The target is a thermonuclease family protein from Rhodospirillales: MRRVALLLLVIALPARAESLSGPARVIGGDRLEVAGRTLRLAGIDAPEPGQRCTRDGREYSCGRIAATALMDLTAGVTVACEILGAGDPAPARCRLPDGYDLSEGMVYTGWALAFPREDNPLLAQETIARERRHGLWRGRFVPPWKWRQTRAQERR

The starting binder is an antibody Fv: VH: EVQLVESGGGLVQPGGSLRLSCAASGFSINIHSMHWVRQAPGKGLEWVASISVSADLTYYADSVKGRFTISADTSKNTAYLQMNSLRAEDTAVYYCAREPRFLNDLVVYALDYWGQGTLVTVSS VL: DIQMTQSPSSLSASVGDRVTITCRASQDIDDDLAWYQQKPGKAPKLLIYSATSLQSGVPSRFSGSRSGTDFTLTISSLQPEDFATYYCQQGYSDPLLWTFGQGTKVEIK

Predicted complex (target, then binder):
Amino acid sequence: MRRVALLLLVIALPARAESLSGPARVIGGDRLEVAGRTLRLAGIDAPEPGQRCTRDGREYSCGRIAATALMDLTAGVTVACEILGAGDPAPARCRLPDGYDLSEGMVYTGWALAFPREDNPLLAQETIARERRHGLWRGRFVPPWKWRQTRAQERR
Amino acid sequence: EVQLVESGGGLVQPGGSLRLSCAASGFSINIHSMHWVRQAPGKGLEWVASISVSADLTYYADSVKGRFTISADTSKNTAYLQMNSLRAEDTAVYYCAREPRFLNDLVVYALDYWGQGTLVTVSS
Amino acid sequence: DIQMTQSPSSLSASVGDRVTITCRASQDIDDDLAWYQQKPGKAPKLLIYSATSLQSGVPSRFSGSRSGTDFTLTISSLQPEDFATYYCQQGYSDPLLWTFGQGTKVEIK
């Protein structure tokens, strides 16, 4: 009696790119809901919904305006998102029907920063936005990651 | 440690050419903007040119436009100033300088680090 | 072009004096003004950025202020090491076309 041991080779198939498409419901300048999923736009950091900035010596709600900028980009169109990882919100690369990247749009309009700061291809668009004084760059602001850090310290 | 080291200065005849180099260390020139500022002997500071490397945007003072070209090589972390059709009034110490995006979490438009300069003399 | 008119062109002062240098912009430049110190034979050094913010490592006797298009650098108690030429610089231009003031030479009596 020869026992044949069947060795199951678990082949790690490449993960299929999970894609969602539909109208966007904007939550903030870097967050939206598409097809019932809450998503975070990859490669950027936008002012938080409660964040305020200054321009010409006056305070304004830059977090609310950043959300409006994303609403303007996504108005009346189907947004297509590739899910890049796990989580809620899940990181995603989202595009308009013509292929325009929403993360690139938010940075170029000056309503989000390239994040993380190292090896980020969106630094080119951020540089253009700063040089042309788009959005946030027409005034003064605290970077969103620093603003969150300060708020976390205050709650302790 | 941030350092900027200029080189390539020297004596040149009017109508001649020189290429200045600014070797940067302690930061990436792709993230910051790089500037050239010159100072004629006994005179004040004069802004010459800038490059925002990540966006390939360049700007020039009117006094050098069409004659000077600023460029960068990110693989060498080095900025350059190609100076053509040199004139006696281009005689100066040439500084390279860095423009950071933020200082103390504030947006700035200032030059926080400077090289020690390289002398260019344009004389017959 | 935005012109930066700096005054005085030179001054003499004693150790301990309060020194004031002014820079006037030809138009509104918001707070986009920097002050630099240059000692003989050396590169310029950033002192003040955004009109009033002190650069790290700069002594607290240096301060900057703004009133409209008039900007002031103040040295509250002049020290021997403050012998230098001081420059203002605007960074407001769009496209980026920076300009410097003519400089103020501070001489110690």

The site centres on a helical stretch of the target bearing Thr127, Arg130 and Glu131, followed by Arg133, Arg140 and a hydrophobic patch of Trp137, Phe141 and Pro143. Heavy-chain CDR-H2 meets the helix, CDR-H3 covers Arg130 and the patch, and the light chain faces Arg133, Arg140 and Asp56.

Numbering is sequential along each chain, and residues without a heavy-chain or light-chain label are the target's. The parent is the best design so far. All structures and outcomes here are computed predictions, plausible but untested by experiment.

## Light-chain D30Y and S53N

The candidate with light-chain D30Y and S53N outperforms the starting design in silico. In CDR-L1, light-chain Asp30 sits near another carboxylate, target Asp56; tyrosine removes that repulsion and packs against it. Light-chain position 53 makes no steady contact either way, so the tyrosine is the likelier contributor, though it is not tested alone. Both substitutions carry forward, despite a lost salt bridge between heavy-chain Arg101 and target Glu126.

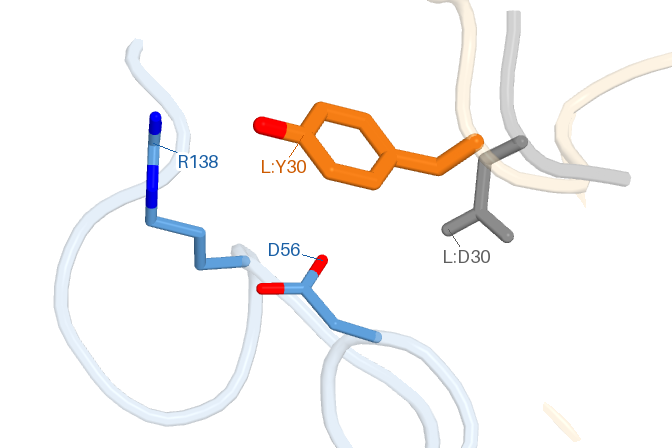
Light-chain D30Y beside target Asp56 and Arg138, with the old side chain gray, the new one orange and target residues blue. Dashes in these pictures mark polar contacts in a single prediction; the text counts only contacts that most of the models share.

## Heavy-chain D105Y, V107T and V108Y

With heavy-chain D105Y, V107T and V108Y, predicted binding is far weaker. In the parent, these CDR-H3 positions respectively rest against Lys146, cover Trp137 and Phe141, and form a backbone hydrogen bond to Arg130. The candidate cannot be placed reliably, so we can only suspect that two bulky rings and a hydroxyl beside the hydrophobic patch disturb the loop's fit.

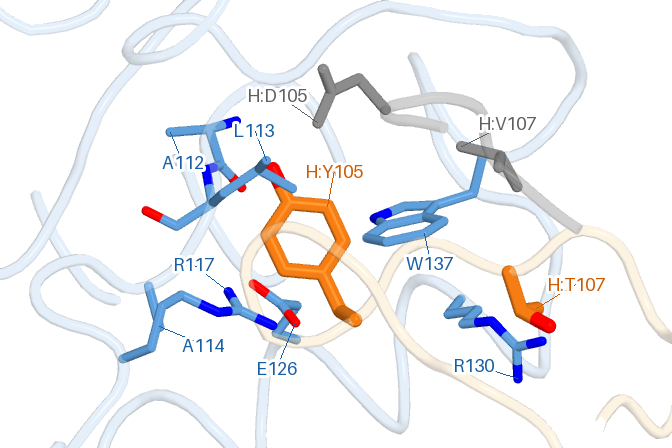
Heavy-chain D105Y and V107T laid onto the parent's pose, near target Leu113, Arg117, Arg130 and Trp137.

## Heavy-chain L106Q and Y109A, light-chain G91T

Combining heavy-chain L106Q and Y109A with light-chain G91T ranks worse. Alanine removes the ring lying against Arg130 and Arg133, threonine gives up glycine's backbone hydrogen bond to Arg133, and glutamine only grazes Phe141, as leucine does. Light-chain Asp32 also loses its salt bridge to target Arg133. A looser hold on the arginines probably explains the drop.

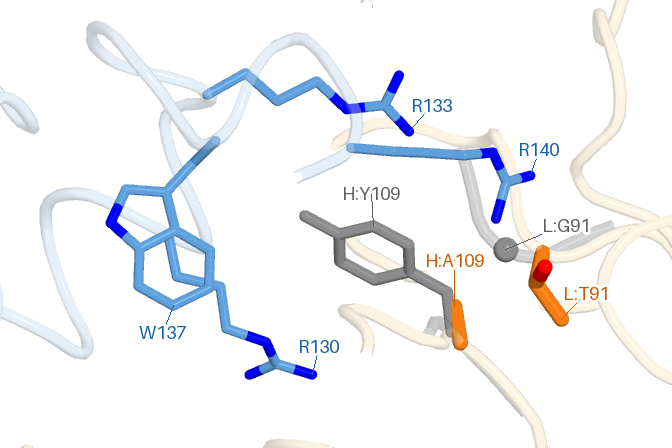
Heavy-chain Y109A and light-chain G91T with target Arg130, Arg133, Trp137 and Arg140.

## Heavy-chain R101Y, L103I and V107P

Heavy-chain R101Y, L103I and V107P are together predicted to be advantageous, and this candidate becomes the parent. Tyrosine keeps the packing against Arg130 without pairing two positive charges, and hydrogen-bonds to Thr127. Proline trades valine's backbone hydrogen bond to Arg140 for packing, still covers Trp137 and Phe141, and may stiffen the loop. Isoleucine, like leucine, has no lasting contact. Their contributions cannot be separated.

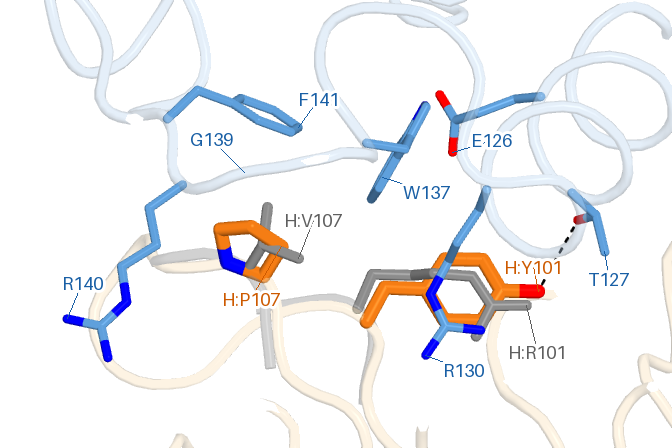
Heavy-chain V107P and R101Y with target Thr127, Arg130, Trp137, Arg140 and Phe141.

## Heavy-chain P107E and Y109W, light-chain L96P

A candidate carrying heavy-chain P107E and Y109W plus light-chain L96P ranks far worse. The contacts do not explain this: glutamate adds a salt bridge to Arg140 and hydrogen bonds to the target backbone, tryptophan still lies against Arg130 and Arg133, and the new proline packs more closely than leucine against Glu131. Burying a charge or fitting a larger ring may carry hidden costs.

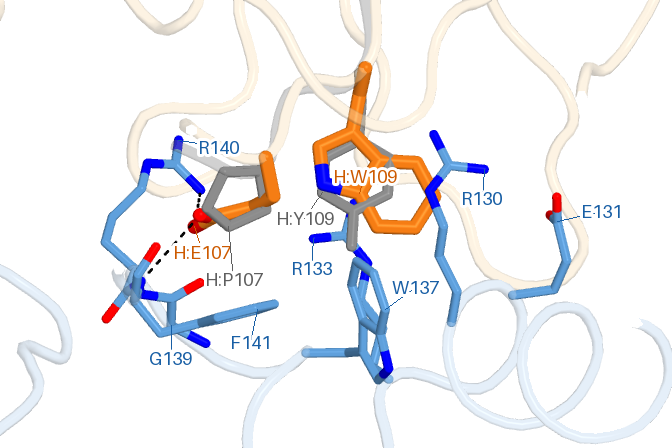
Heavy-chain P107E and Y109W among target Arg130, Arg133, Trp137, Arg140 and Phe141.

## Heavy-chain P107A, light-chain G91R

Heavy-chain P107A with light-chain G91R underperforms the parent in silico. Alanine keeps Trp137 and Phe141 but loses proline's packing against Arg140. The new CDR-L3 arginine bonds to the backbone of Glu131, replacing glycine's bond to Arg133, and brings positive charge to an arginine-rich surface. Either substitution could be responsible.

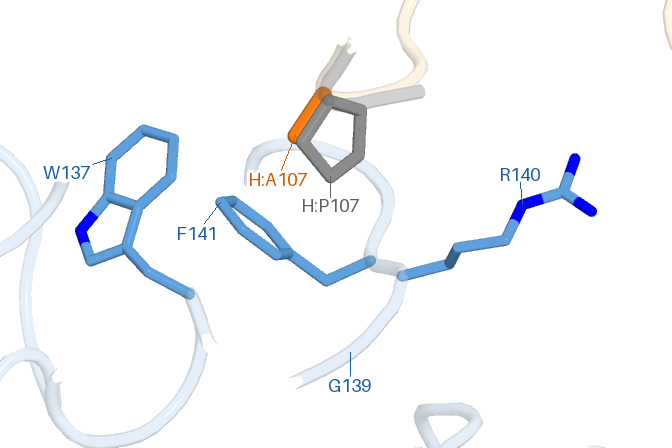
Heavy-chain P107A facing target Trp137, Gly139, Arg140 and Phe141.

## Heavy-chain Y109E, light-chain S50D

Pairing heavy-chain Y109E with light-chain S50D makes predicted binding much weaker. The parent's tyrosine lies against Arg130 and Arg133, and its serine makes a backbone hydrogen bond to Arg140. Acids might seem natural partners here, yet no dependable pose emerges. Charge may be a poor replacement for an aromatic face that arginines can lie against.

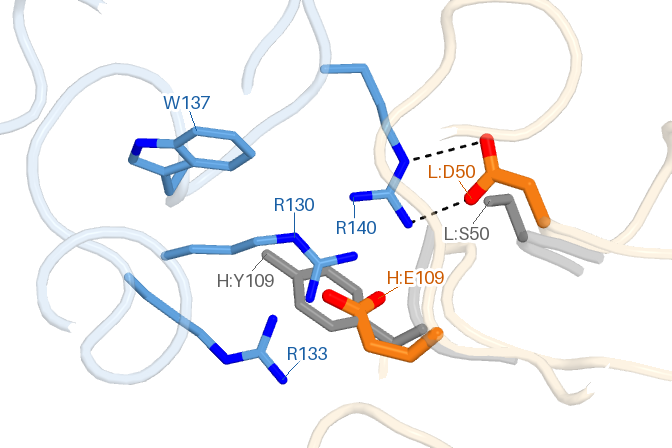
Heavy-chain Y109E and light-chain S50D with target Arg130, Arg133, Trp137 and Arg140.

## Heavy-chain E99N

Heavy-chain E99N is predicted to be tolerated, ranking about level with the parent, and is not kept. The salt bridge to Arg130 becomes a hydrogen bond, suggesting that a neutral polar partner suffices in this setting.

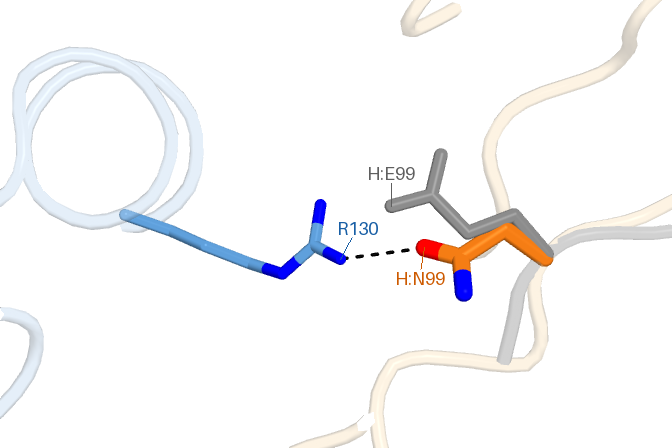
Heavy-chain E99N beside target Arg130.

## Heavy-chain D105T

With heavy-chain D105T alone, the antibody is predicted to bind worse. Both side chains rest against Lys146, so the contacts offer no clear cause. Aspartate may provide an attraction to the lysine, or a loop shape, that neutral, branched threonine does not.

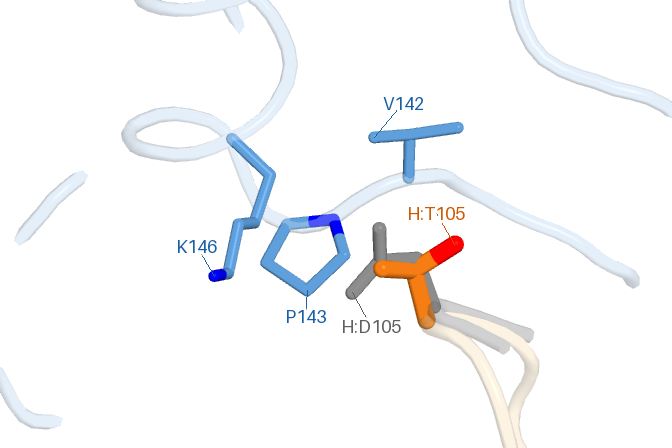
Heavy-chain D105T near target Val142, Pro143 and Lys146.

## Light-chain L96P

On its own, light-chain L96P leaves predicted binding essentially unchanged and is not retained. Leucine only brushes Glu131, and proline makes no steady contact. This points toward the heavy-chain substitutions as the problem in the earlier candidate containing this proline.

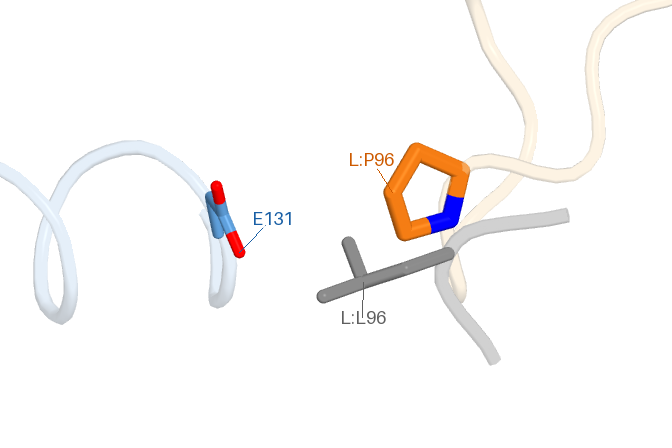
Light-chain L96P beside target Glu131.

## Light-chain S93E

Light-chain S93E ranks about the same as the parent, which stays. Neither side chain at this CDR-L3 position consistently engages the target, so the added charge apparently finds no partner.

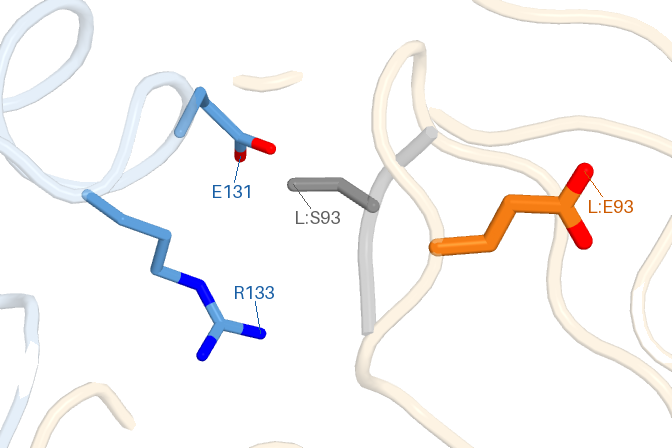
Light-chain S93E with target Glu131 and Arg133.

## Light-chain G91S

The light-chain G91S candidate is predicted to bind better and becomes the parent. Serine preserves the backbone hydrogen bond to Arg133 that both threonine and arginine lose, and light-chain Ser50 gains a hydrogen bond to target Arg140. The benefit may be indirect, with a small side chain steadying CDR-L3 without displacing it.

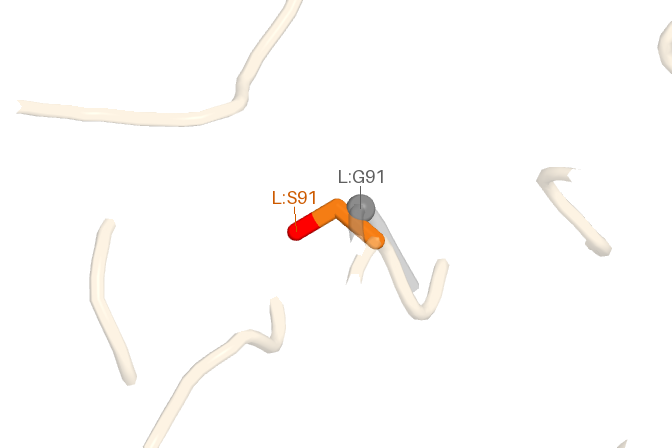
Light-chain G91S, with no target residue near enough to be drawn.

## Heavy-chain E99N, Y101R and P107V

Together, heavy-chain E99N, Y101R and P107V are predicted to be severely damaging. They remove the glutamate bridging to Arg130, the tyrosine bonding to Thr127 and the proline on the hydrophobic patch, leaving no trustworthy pose. Two restore starting residues and the other is tolerated alone, so context may matter: perhaps the glutamate is needed once a binder arginine returns beside Arg130.

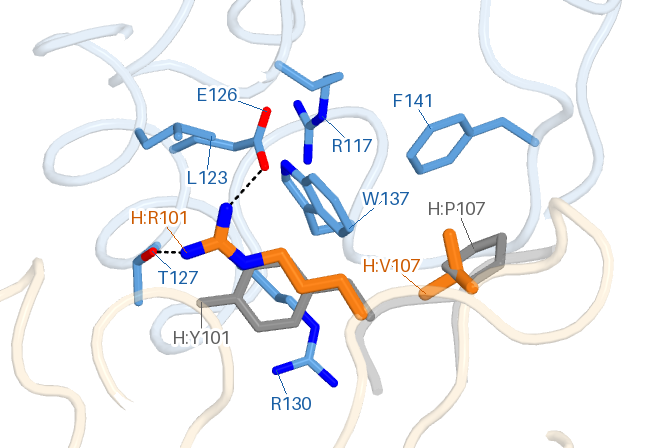
Heavy-chain Y101R and P107V with target Glu126, Thr127, Arg130, Trp137 and Phe141.

## Heavy-chain S52K and P107I, light-chain Y92D

Heavy-chain S52K and P107I with light-chain Y92D underperform by a wide margin in silico. In the parent, the serine hydrogen-bonds to Glu131, the proline fits against Trp137, Arg140 and Phe141, and the tyrosine skims Arg133. Lysine and isoleucine may crowd their sites, but the candidate's placement is too uncertain to tell.

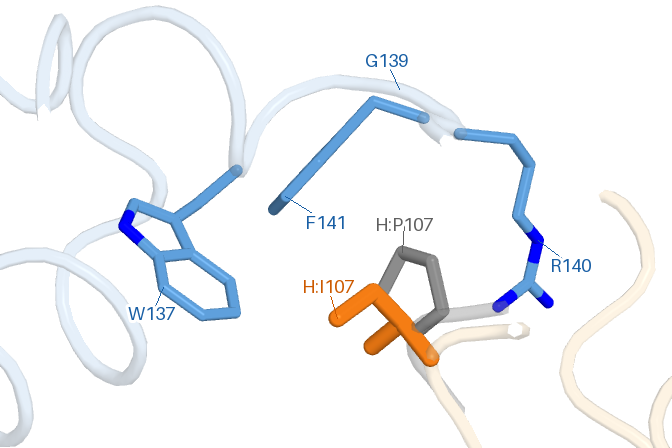
Heavy-chain P107I near target Trp137, Gly139, Arg140 and Phe141.

## Heavy-chain S33Y and S54M, light-chain D31E

The combination of heavy-chain S33Y and S54M with light-chain D31E ranks much worse. Tyrosine adds packing against Thr127, and methionine against Leu123 and Ala124, but the CDR-H2 hydrogen bonds to Thr127 and Glu131 disappear. The longer glutamate loses aspartate's salt bridge to Arg140 and approaches Asp56. The extra packing seemingly cannot repay these polar losses.

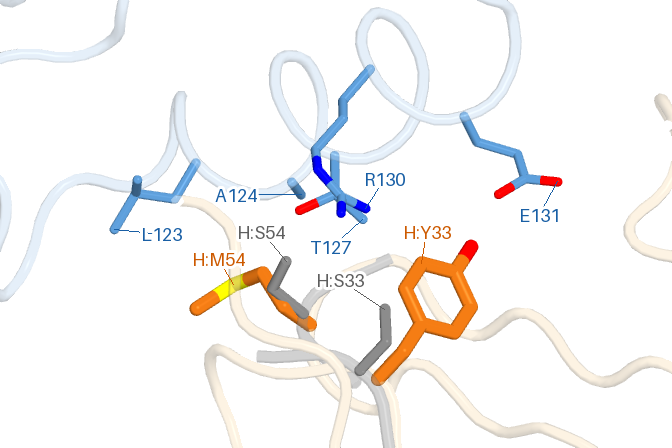
Heavy-chain S54M and S33Y along target Leu123, Ala124, Thr127, Arg130 and Glu131.

## The resulting design and the target's preferences

The best design carries heavy-chain R101Y, L103I and V107P with light-chain D30Y, S53N and G91S: VH: EVQLVESGGGLVQPGGSLRLSCAASGFSINIHSMHWVRQAPGKGLEWVASISVSADLTYYADSVKGRFTISADTSKNTAYLQMNSLRAEDTAVYYCAREPYFINDLPVYALDYWGQGTLVTVSS VL: DIQMTQSPSSLSASVGDRVTITCRASQDIYDDLAWYQQKPGKAPKLLIYSATNLQSGVPSRFSGSRSGTDFTLTISSLQPEDFATYYCQQSYSDPLLWTFGQGTKVEIK

It ranks far better than the start, with moderate confidence in its modelled interface.

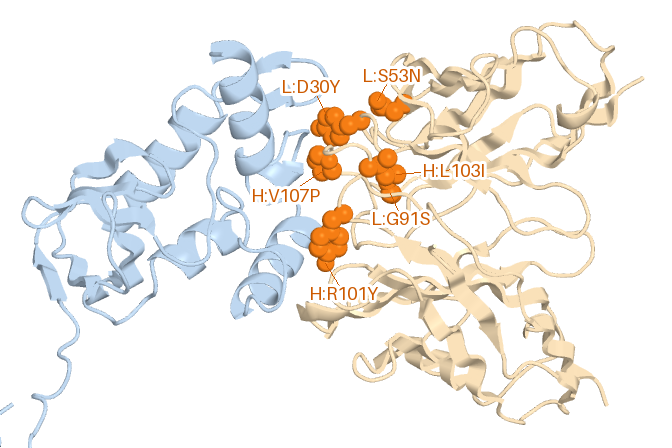
The whole final complex, target pale blue and binder pale orange, with side chains that differ from the start as orange spheres.

The predictions favor surrounding the target's arginines with aromatic rings and well-placed acids. Heavy-chain Tyr101 and heavy-chain Tyr109 pack against target Arg130, whose polar partner is heavy-chain Glu99. Aspartates at light-chain positions 31 and 32 pair with target Arg140, the latter also with Arg133.

On the hydrophobic patch they favor heavy-chain Phe102 and a compact heavy-chain Pro107, although every substitution at the latter comes with others. At the edges they favor small hydrogen-bonding serines at heavy-chain positions 52 and 54, heavy-chain Asp105 beside target Lys146, and light-chain Tyr30 against target Asp56. Serine at light-chain position 91 is the only improvement isolated by a single substitution.

The modelled results argue against like charges beside Asp56 or Arg130, larger residues at light-chain position 91, and replacing heavy-chain Tyr109. Added contacts alone do not ensure stronger predicted binding.